# Stepwise editing of a minibinder against the chaperone modulator CbpM

The starting design is a 67-residue helical minibinder that lays its second and third helices against a mostly helical surface of its target, the chaperone modulator CbpM from Alcaligenaceae.

Target sequence: MKSMTVYSAVSVDDHAPVSVHELARLCDQQLEWVITLVHEGVLNLDLQGEPDKWVFESHYVGRARQVSRLQRDFDVNLEAAALMTDLMEEIRALRAQLGR

Starting design: MIEFSEEEKAEIMELLGFDNEEELDLLIKAFDIFIESEESKSGKKATPEEIEEQLAEFLEYIREEFS

Predicted complex (target, then binder):
């Protein structure tokens, strides 16, 4: 096991991006599910290169988790979950404009 | 396409704290997608009773999501 040193003084204002492996874990999904999300355009990201090099900012983590929850709670396929997520994000945007 | 009476819309908006029919219209579209997914899996149209049951569950999910 490699030794890892963590310093509290090395905190960054921009929170650490999430790897493809961590995103899969946070969504309670397999690695291949996350890769499918990216390749199918569900996250609205055009990522290149090896999946183990991908990093996901908090917005995309939240979006992926919403998609996963809809698939699990409502047993919808990926396309339906993505469309439902788009609509829910649009509702959130409208509410934010109104101070909600 | 699921349609709601004006009374039903007012009740849903009050339940969810929505001030704006545009928010409700988007929600209804999301619920339509879910129902169409269910109908595709079953091969049958959802009955009014089934829609009402699923709507109650969906609205509770949305209420918690936007609370």
């Amino acid at each position: 096991m490699k030794s890892m040193t963590v310093y509290s003084a090395v905190s960054v204002d921009d929170h650490a991006p999430v790897s493809v492996h961590e995103l899969a874990r946070l969504c309670d999904q397999q690695l291949e599910w996350v890769i499918t999300l990216v390749h199918e355009g569900v996250l609205n990201l055009d990522l290149q290169g090896e999946p183990d090099k991908w990093v996901f900012e908090s917005h995309y983590v939240g979006r992926a988790r919403q998609v996963s929850r809809l698939q699990r709670d409502f047993d919808v396929n990926l396309e339906a979950a993505a469309l439902m997520t788009d609509l829910m994000e649009e509702i959130r945007a409208l509410r934010a404009q109104l101070g909600r | 396409m699921i349609e709601f009476s004006e009374e039903e819309k007012a009740e849903i908006m009050e339940l969810l704290g929505f001030d704006n029919e545009e928010e409700l219209d988007l929600l209804i579209k999301a619920f339509d997608i879910f129902i169409e997914s269910e109908e595709s899996k079953s091969g049958k149209k959802a009955t009014p009773e089934e829609i009402e049951e699923q709507l109650a569950e969906f609205l509770e999910y949305i209420r918690e999501e936007f609370s």

Binder helix 2 runs along the target from L94 to the loop around D75. Helix 3 covers target L70, F74, M88 and I91, while the loop after helix 1 meets target R95 and R100.

All structures here are computed, and each change in binding reflects how a model rates that variant's interface, not a measurement. Every step starts from the best design so far, and edited positions always belong to the binder.

1. The edits are E to R at position 23 and I to Y at position 33, both in helix 2. E23 rests on target L94, and I33 on target A80, L83 and M84. This variant is predicted to bind far less tightly than the starting design and is dropped. The model cannot place it reliably, so crowding by the larger tyrosine and harm from the charge reversal are only possibilities.

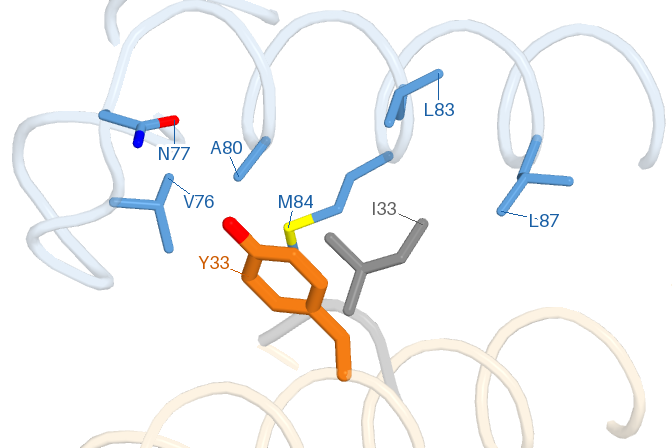
I to Y at position 33, overlaid on the earlier pose, with the old side chain gray, the new one orange and target residues including A80, L83 and M84 blue. Dashes in these pictures mark polar contacts in a single prediction; the discussion ignores those that don't recur across predictions.

2. This step pairs F to H at position 18 with E to F at position 22. Loop residue F18 lies against target I91 and R95, and E22 against target L94. In the modelled complex, binding is far less favorable, and neither edit is kept. No dependable pose emerges, though polar histidine may be a poor cover for target I91.

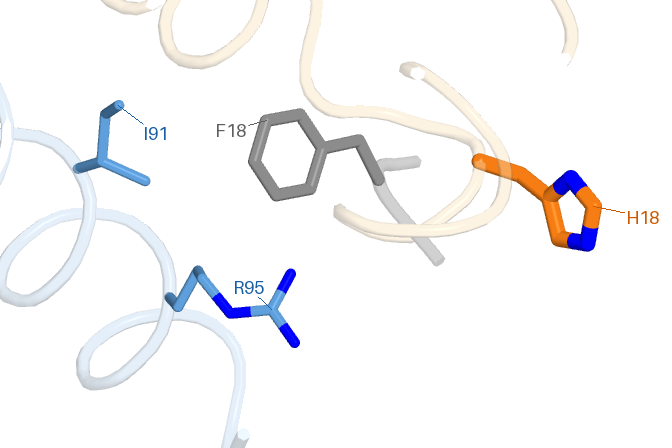
F to H at position 18, overlaid on the earlier pose beside target I91 and R95.

3. Helix 2 receives S to V at position 37 and K to W at position 41. S37 grazes target D75, V76 and N77, while K41 forms a salt bridge with target D75 and hydrogen-bonds to its backbone. The predicted binding outlook is strongly negative, and the pair is discarded. V37 meets target V76, but W41 finds no lasting partner. Two hydrophobic side chains probably serve this loop's polar groups poorly.

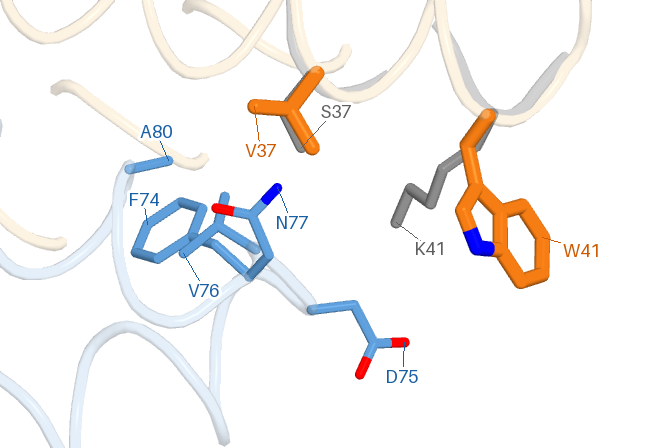
S to V at position 37 and K to W at position 41, near target D75, V76 and N77.

4. The edits are F to R at position 18 and L to W at position 26. F18 touches target I91 and R95, and L26, in helix 2, touches target E90 and I91. As modelled, they appear to impair binding severely and are not retained. The pose is uncertain. Arginine could be repelled by target R95, or tryptophan could be too bulky for the leucine's space.

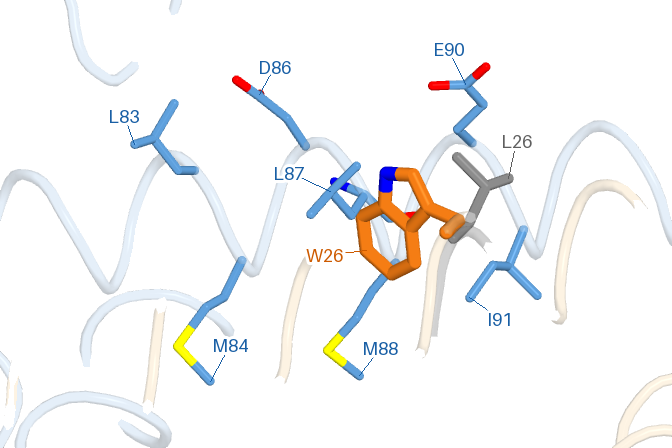
L to W at position 26, overlaid on the earlier pose near target L87, E90 and I91.

5. Next come L to F at position 15 and F to L at position 66. L15, in helix 1, has no stable target contact, whereas F66, in helix 3, meets target I91, R92 and R95. The pair essentially leaves predicted binding as it was, so the starting design stays. F15 remains off the interface, L66 keeps target I91 and R95, and binder E23 gains a salt bridge to that arginine. A smaller hydrophobe seems adequate at position 66.

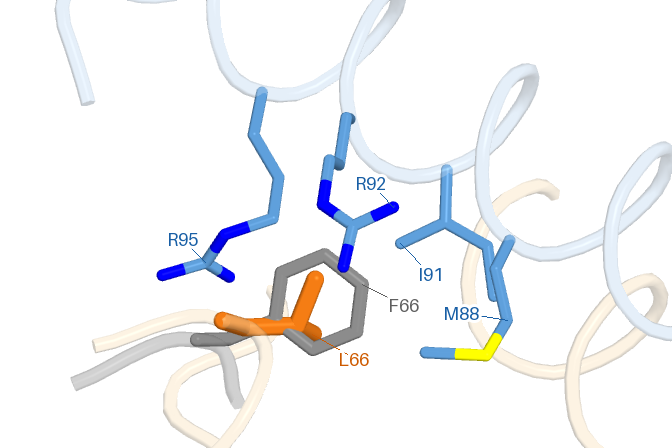
F to L at position 66, with target M88, I91, R92 and R95.

6. This step combines E to S at position 23 with E to F at position 65. E23 touches target L94, while E65, in helix 3, rests on target M88 and forms salt bridges with target R69 and R92. The variant is expected to bind less tightly and is set aside. S23 only brushes the target, and F65 contacts target Q66, M88 and R92. Binder N20 reaches target L98, but binder G17 loses its backbone hydrogen bond to target R95. The added packing probably cannot replace the lost polar contacts.

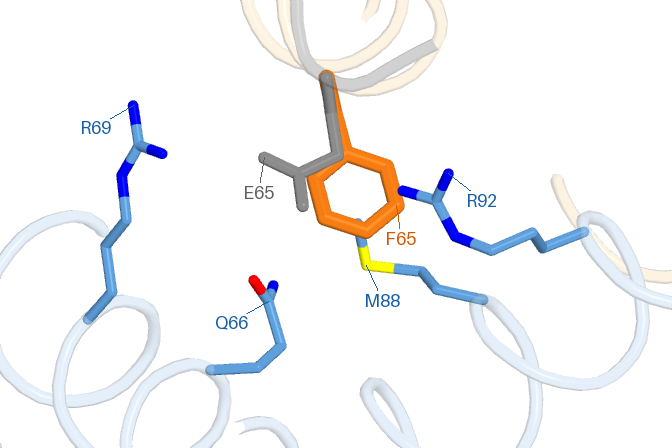
E to F at position 65, with target Q66, R69, M88 and R92.

7. The edits are L to N at position 26 and K to A at position 41. L26 sits against target E90 and I91, and K41 holds target D75. The computed complex is much less favorable, and both edits are dropped. The model settles on no clear pose, perhaps because helix 2 gives up hydrophobic packing and its link to the target loop at once.

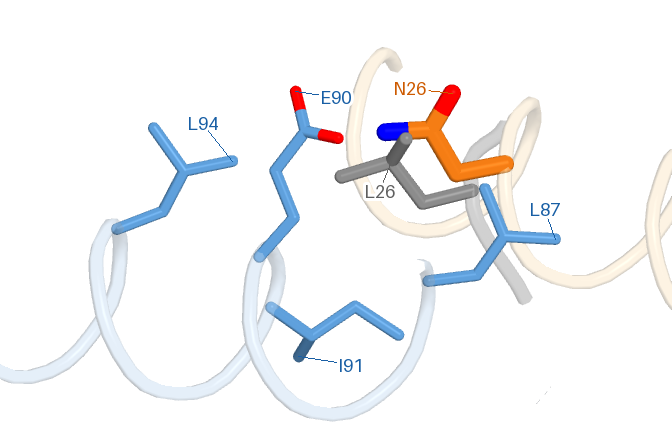
L to N at position 26, overlaid on the earlier pose near target E90 and I91.

8. The binder loop takes F to V at position 18 and D to E at position 19. F18 covers target I91 and R95, and D19 forms a salt bridge with target R100. The modelled outlook for binding is negative, so the loop stays as it was. V18 hardly reaches target R95, and E19 has no steady partner. Binder E23 gains contacts with target I91 and R95, but binder G17 and I62 lose their holds on target R95 and M88, respectively. The loop's fit seems to depend on side-chain size as well as chemistry.

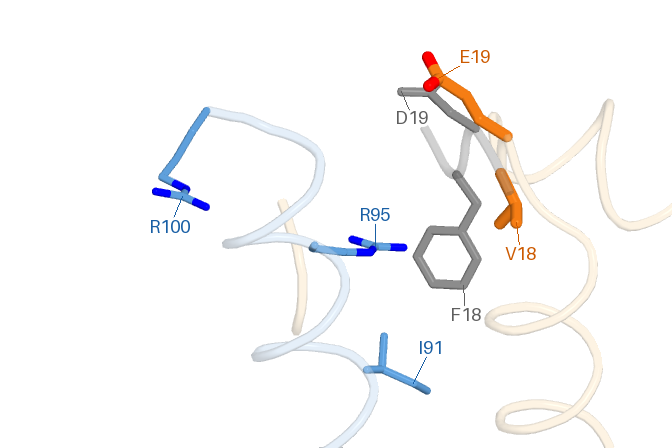
F to V at position 18 and D to E at position 19, with target I91, R95 and R100.

9. Helix 2 receives E to D at position 22 and K to M at position 29. E22 touches target L94, and K29 touches target L87. In the model these appear to leave binding largely unaffected, and they are not carried forward. D22 only skims target L94, M29 keeps target L87, and binder A30 picks up target M84. The lysine probably contributes through its hydrocarbon stem, which methionine can mimic.

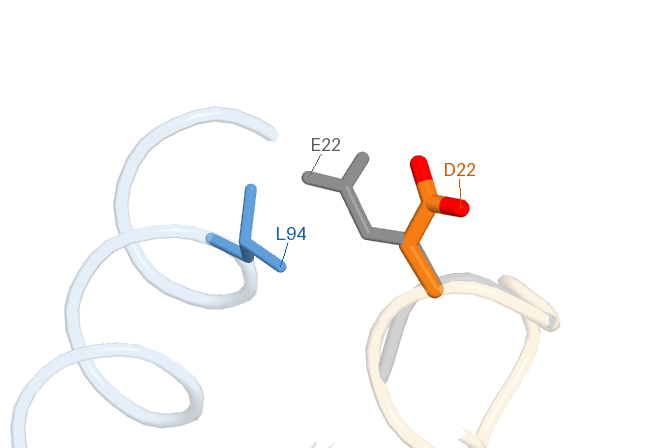
E to D at position 22, beside target L94.

10. The edits are L to A at position 16 and F to Y at position 58. L16, in helix 1, grazes target R95, and F58, in helix 3, lies on target F74. Together they reduce predicted binding and are discarded. A16 leaves the interface, while Y58 keeps target F74. Binder E23 gains a salt bridge to target R95, but binder G17 loses its hydrogen bond there, and binder I62 and E65 lose target M88. Either edit may subtly shift how the helices sit.

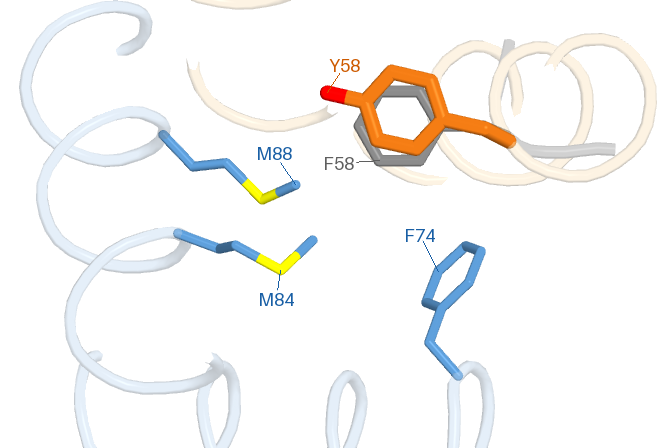
F to Y at position 58, with target F74, M84 and M88.

11. This step pairs S to D at position 37 with Y to F at position 61. S37 lightly touches the target loop, while Y61, in helix 3, hydrogen-bonds to target Q66 and rests on target L70 and F74. The variant is predicted to bind more tightly and becomes the best design so far. D37 contacts target V76 and A80 and hydrogen-bonds to both the backbone and side chain of target N77. F61 gives up the tyrosine's hydrogen bond and nestles among target R69, L70, D73, F74 and M88. Binder A30 and F58 also gain target M84, and binder E23 gains target I91. The carboxylate plausibly suits the loop's hydrogen-bond donors, and the plain ring a largely nonpolar patch, but their contributions cannot be separated.

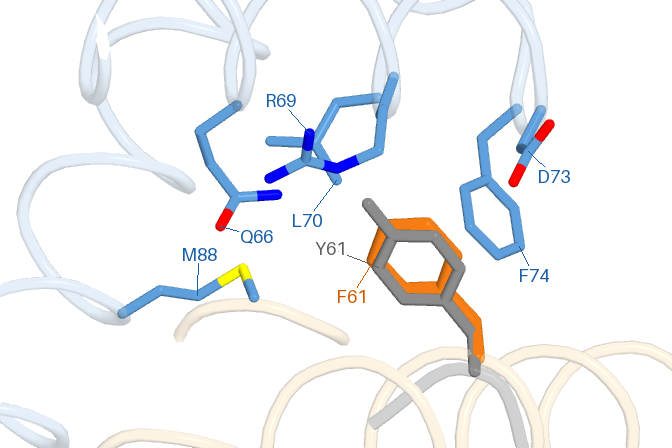
Y to F at position 61, with target Q66, R69, L70, D73, F74 and M88.

12. The edits are E to D at position 23 and F to W at position 58. E23 now touches target I91 and L94, and F58 touches target F74 and M84. Modelled binding is far less favorable, so the step 11 design stands. The variant has no reliable placement. Tryptophan may overfill the site, although the shorter aspartate could also matter.

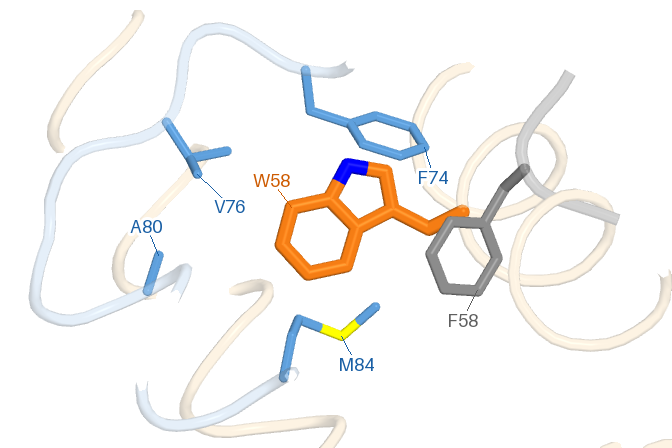
F to W at position 58, with target F74, V76, A80 and M84.

13. Next are E to Q at position 22 and F to W at position 34. E22 meets target L94, and F34, also in helix 2, meets target F74, V76 and M84. The computed binding outlook is about neutral, and neither edit is adopted. Q22 just brushes target L94. W34 retains the old contacts and hydrogen-bonds to the backbone of target F74. Binder E57 gains target F74 as binder F58 loses target M84, so gains and losses may cancel.

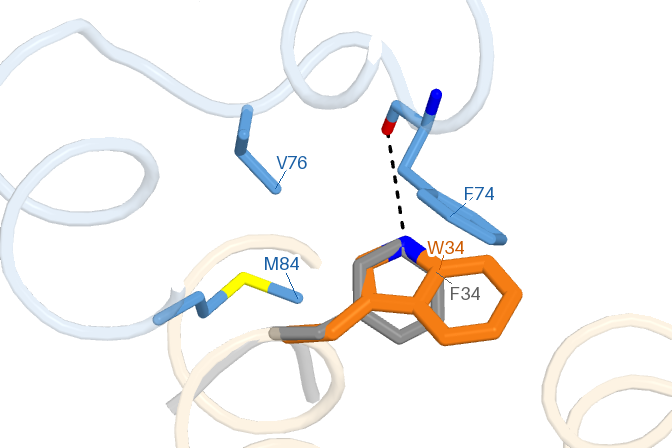
F to W at position 34, with target F74, V76 and M84.

14. Helix 2 receives F to L at position 34 and K to Q at position 41. F34 contacts target F74, V76 and M84, and K41 engages both the charge and backbone of target D75. As modelled, the pair appears to enhance binding, and it joins the step 11 edits in the best design so far. L34 keeps target F74 and M84, Q41 keeps the backbone hydrogen bond without the salt bridge, and binder F58 loses target M84. These contacts do not explain the gain, but they suggest that the salt bridge is dispensable.

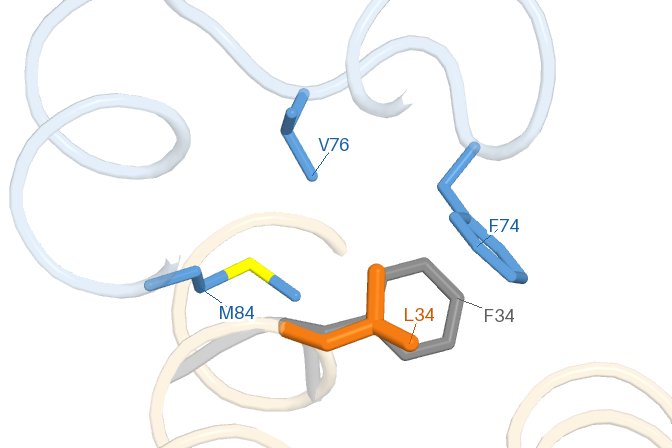
F to L at position 34, with target F74, V76 and M84.

15. The edits are E to M at position 23 and E to L at position 65. E23 touches target L94, while E65 pairs with target R69 and R92 and touches target M88. Their effect is to cut predicted binding sharply, and they are dropped. The pose is unresolved, but leucine cannot form salt bridges, so the target arginines probably lose their partner, as in step 6. Both steps also alter position 23, leaving the cause open.

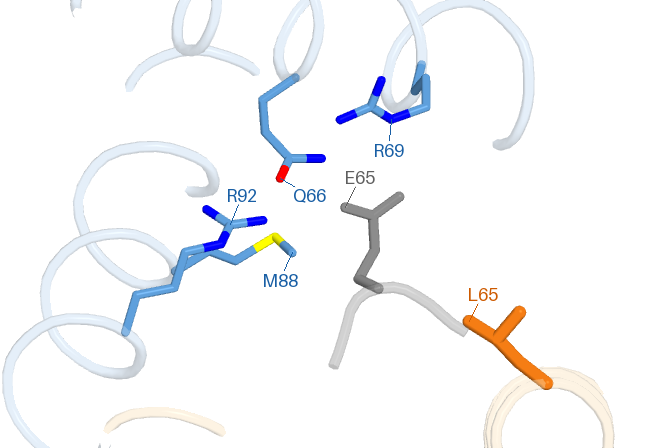
E to L at position 65, overlaid on the earlier pose near target R69, M88 and R92.

16. Helix 3 takes F to L at position 58 and F to A at position 61. Both rings touch target F74, and F61 also meets target R69, L70, D73 and M88. This variant is expected to bind far less tightly and is not kept. The model cannot seat it with confidence, plausibly because removing both rings strips much of the cover from the patch around target F74.

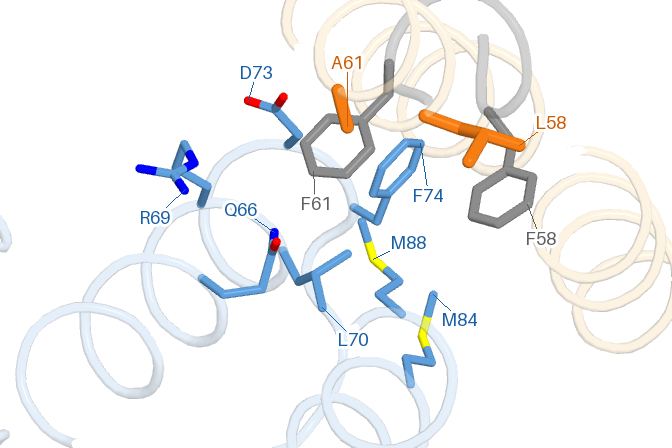
F to L at position 58 and F to A at position 61, overlaid on the earlier pose near target L70, F74 and M88.

17. This step combines A to M at position 30 with F to L at position 66. A30, in helix 2, faces target M84 and L87, and F66 touches target I91, R92 and R95. The computed complex is about as favorable as before, so the step 14 design stays. M30 and L66 both reach target M88, while L66 loses target R92 and binder F18, L27 and F58 shed contacts. New packing may simply offset what is lost.

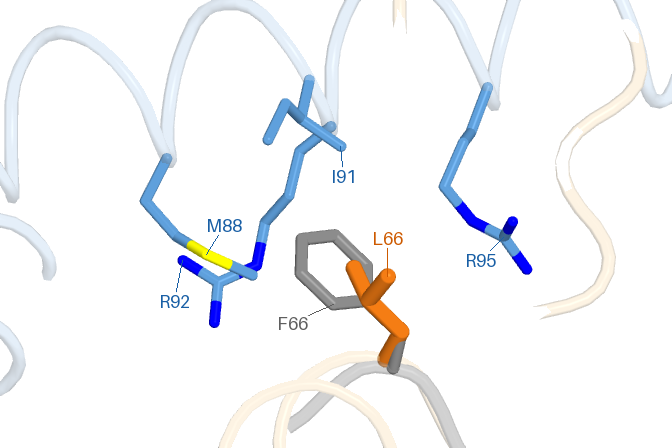
F to L at position 66, beside target M88, I91, R92 and R95.

18. The edits are N to T at position 20 and F to L at position 66. Loop residue N20 grazes target L98, and F66 lies on target I91, R92 and R95. The predicted outlook is roughly neutral, and the edits are not retained. T20 stays at the fringe, and L66 holds only target I91, which binder L27 loses. New contacts from binder E23 to target R95 and binder F58 to target M84 may compensate.

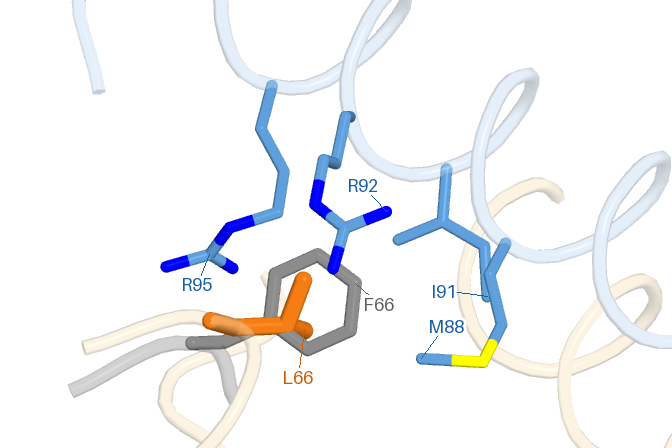
F to L at position 66, near target M88, I91, R92 and R95.

19. This step pairs N to V at position 20 with F to I at position 58. N20 skims target L98, and F58 rests on target F74. In the model they appear to impair binding greatly and are discarded. V20 sits against target L98 and I58 still meets target F74, while binder F18 loses target R95 and binder L27 loses target I91. The contacts do not account for so large a drop, though branched isoleucine may fit poorly where a flat ring sat.

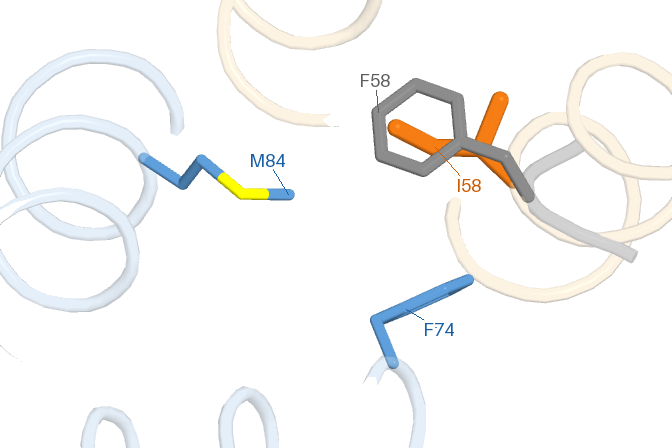
F to I at position 58, with target F74 and M84.

The best design overall comes from step 14. It carries F to L at position 34, S to D at position 37, K to Q at position 41 and Y to F at position 61. It is predicted to bind far better than the starting design, with a confidently modelled interface.

Final design: MIEFSEEEKAEIMELLGFDNEEELDLLIKAFDILIEDEESQSGKKATPEEIEEQLAEFLEFIREEFS

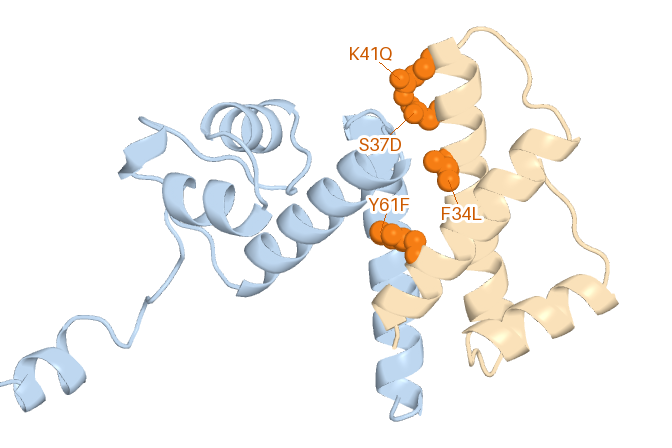
The whole final complex, with the target pale blue, the binder pale orange and side chains that differ from the start as orange spheres.

Against CbpM, the predictions favor a closely fitted hydrophobic center with polar contacts at its edges. Binder L26, A30, I33 and L34 line the target helix from A80 to I91, binder F58 and F61 cover target F74, and binder F18 covers target I91 and R95. At the target loop, they favor hydrogen-bonding side chains, with binder D37 facing target N77 and binder Q41 the backbone of target D75. They also favor keeping binder E65 between target R69 and R92, and binder D19 beside target R100. There appears to be room in the binder for D or Q at position 22, M at 29 or 30, W at 34 and L at 66.

Because every edit is tested in a pair, advice on single positions is an inference. The predictions argue against replacing binder F18 or F58, even with another aromatic residue, and against large rings at 26 or 33, a small polar residue at 26, alanine at 61, and nonpolar side chains at 37, 41 or 65. Every variant that alters binder E23 is also predicted to bind less well, so that glutamate is best left in place.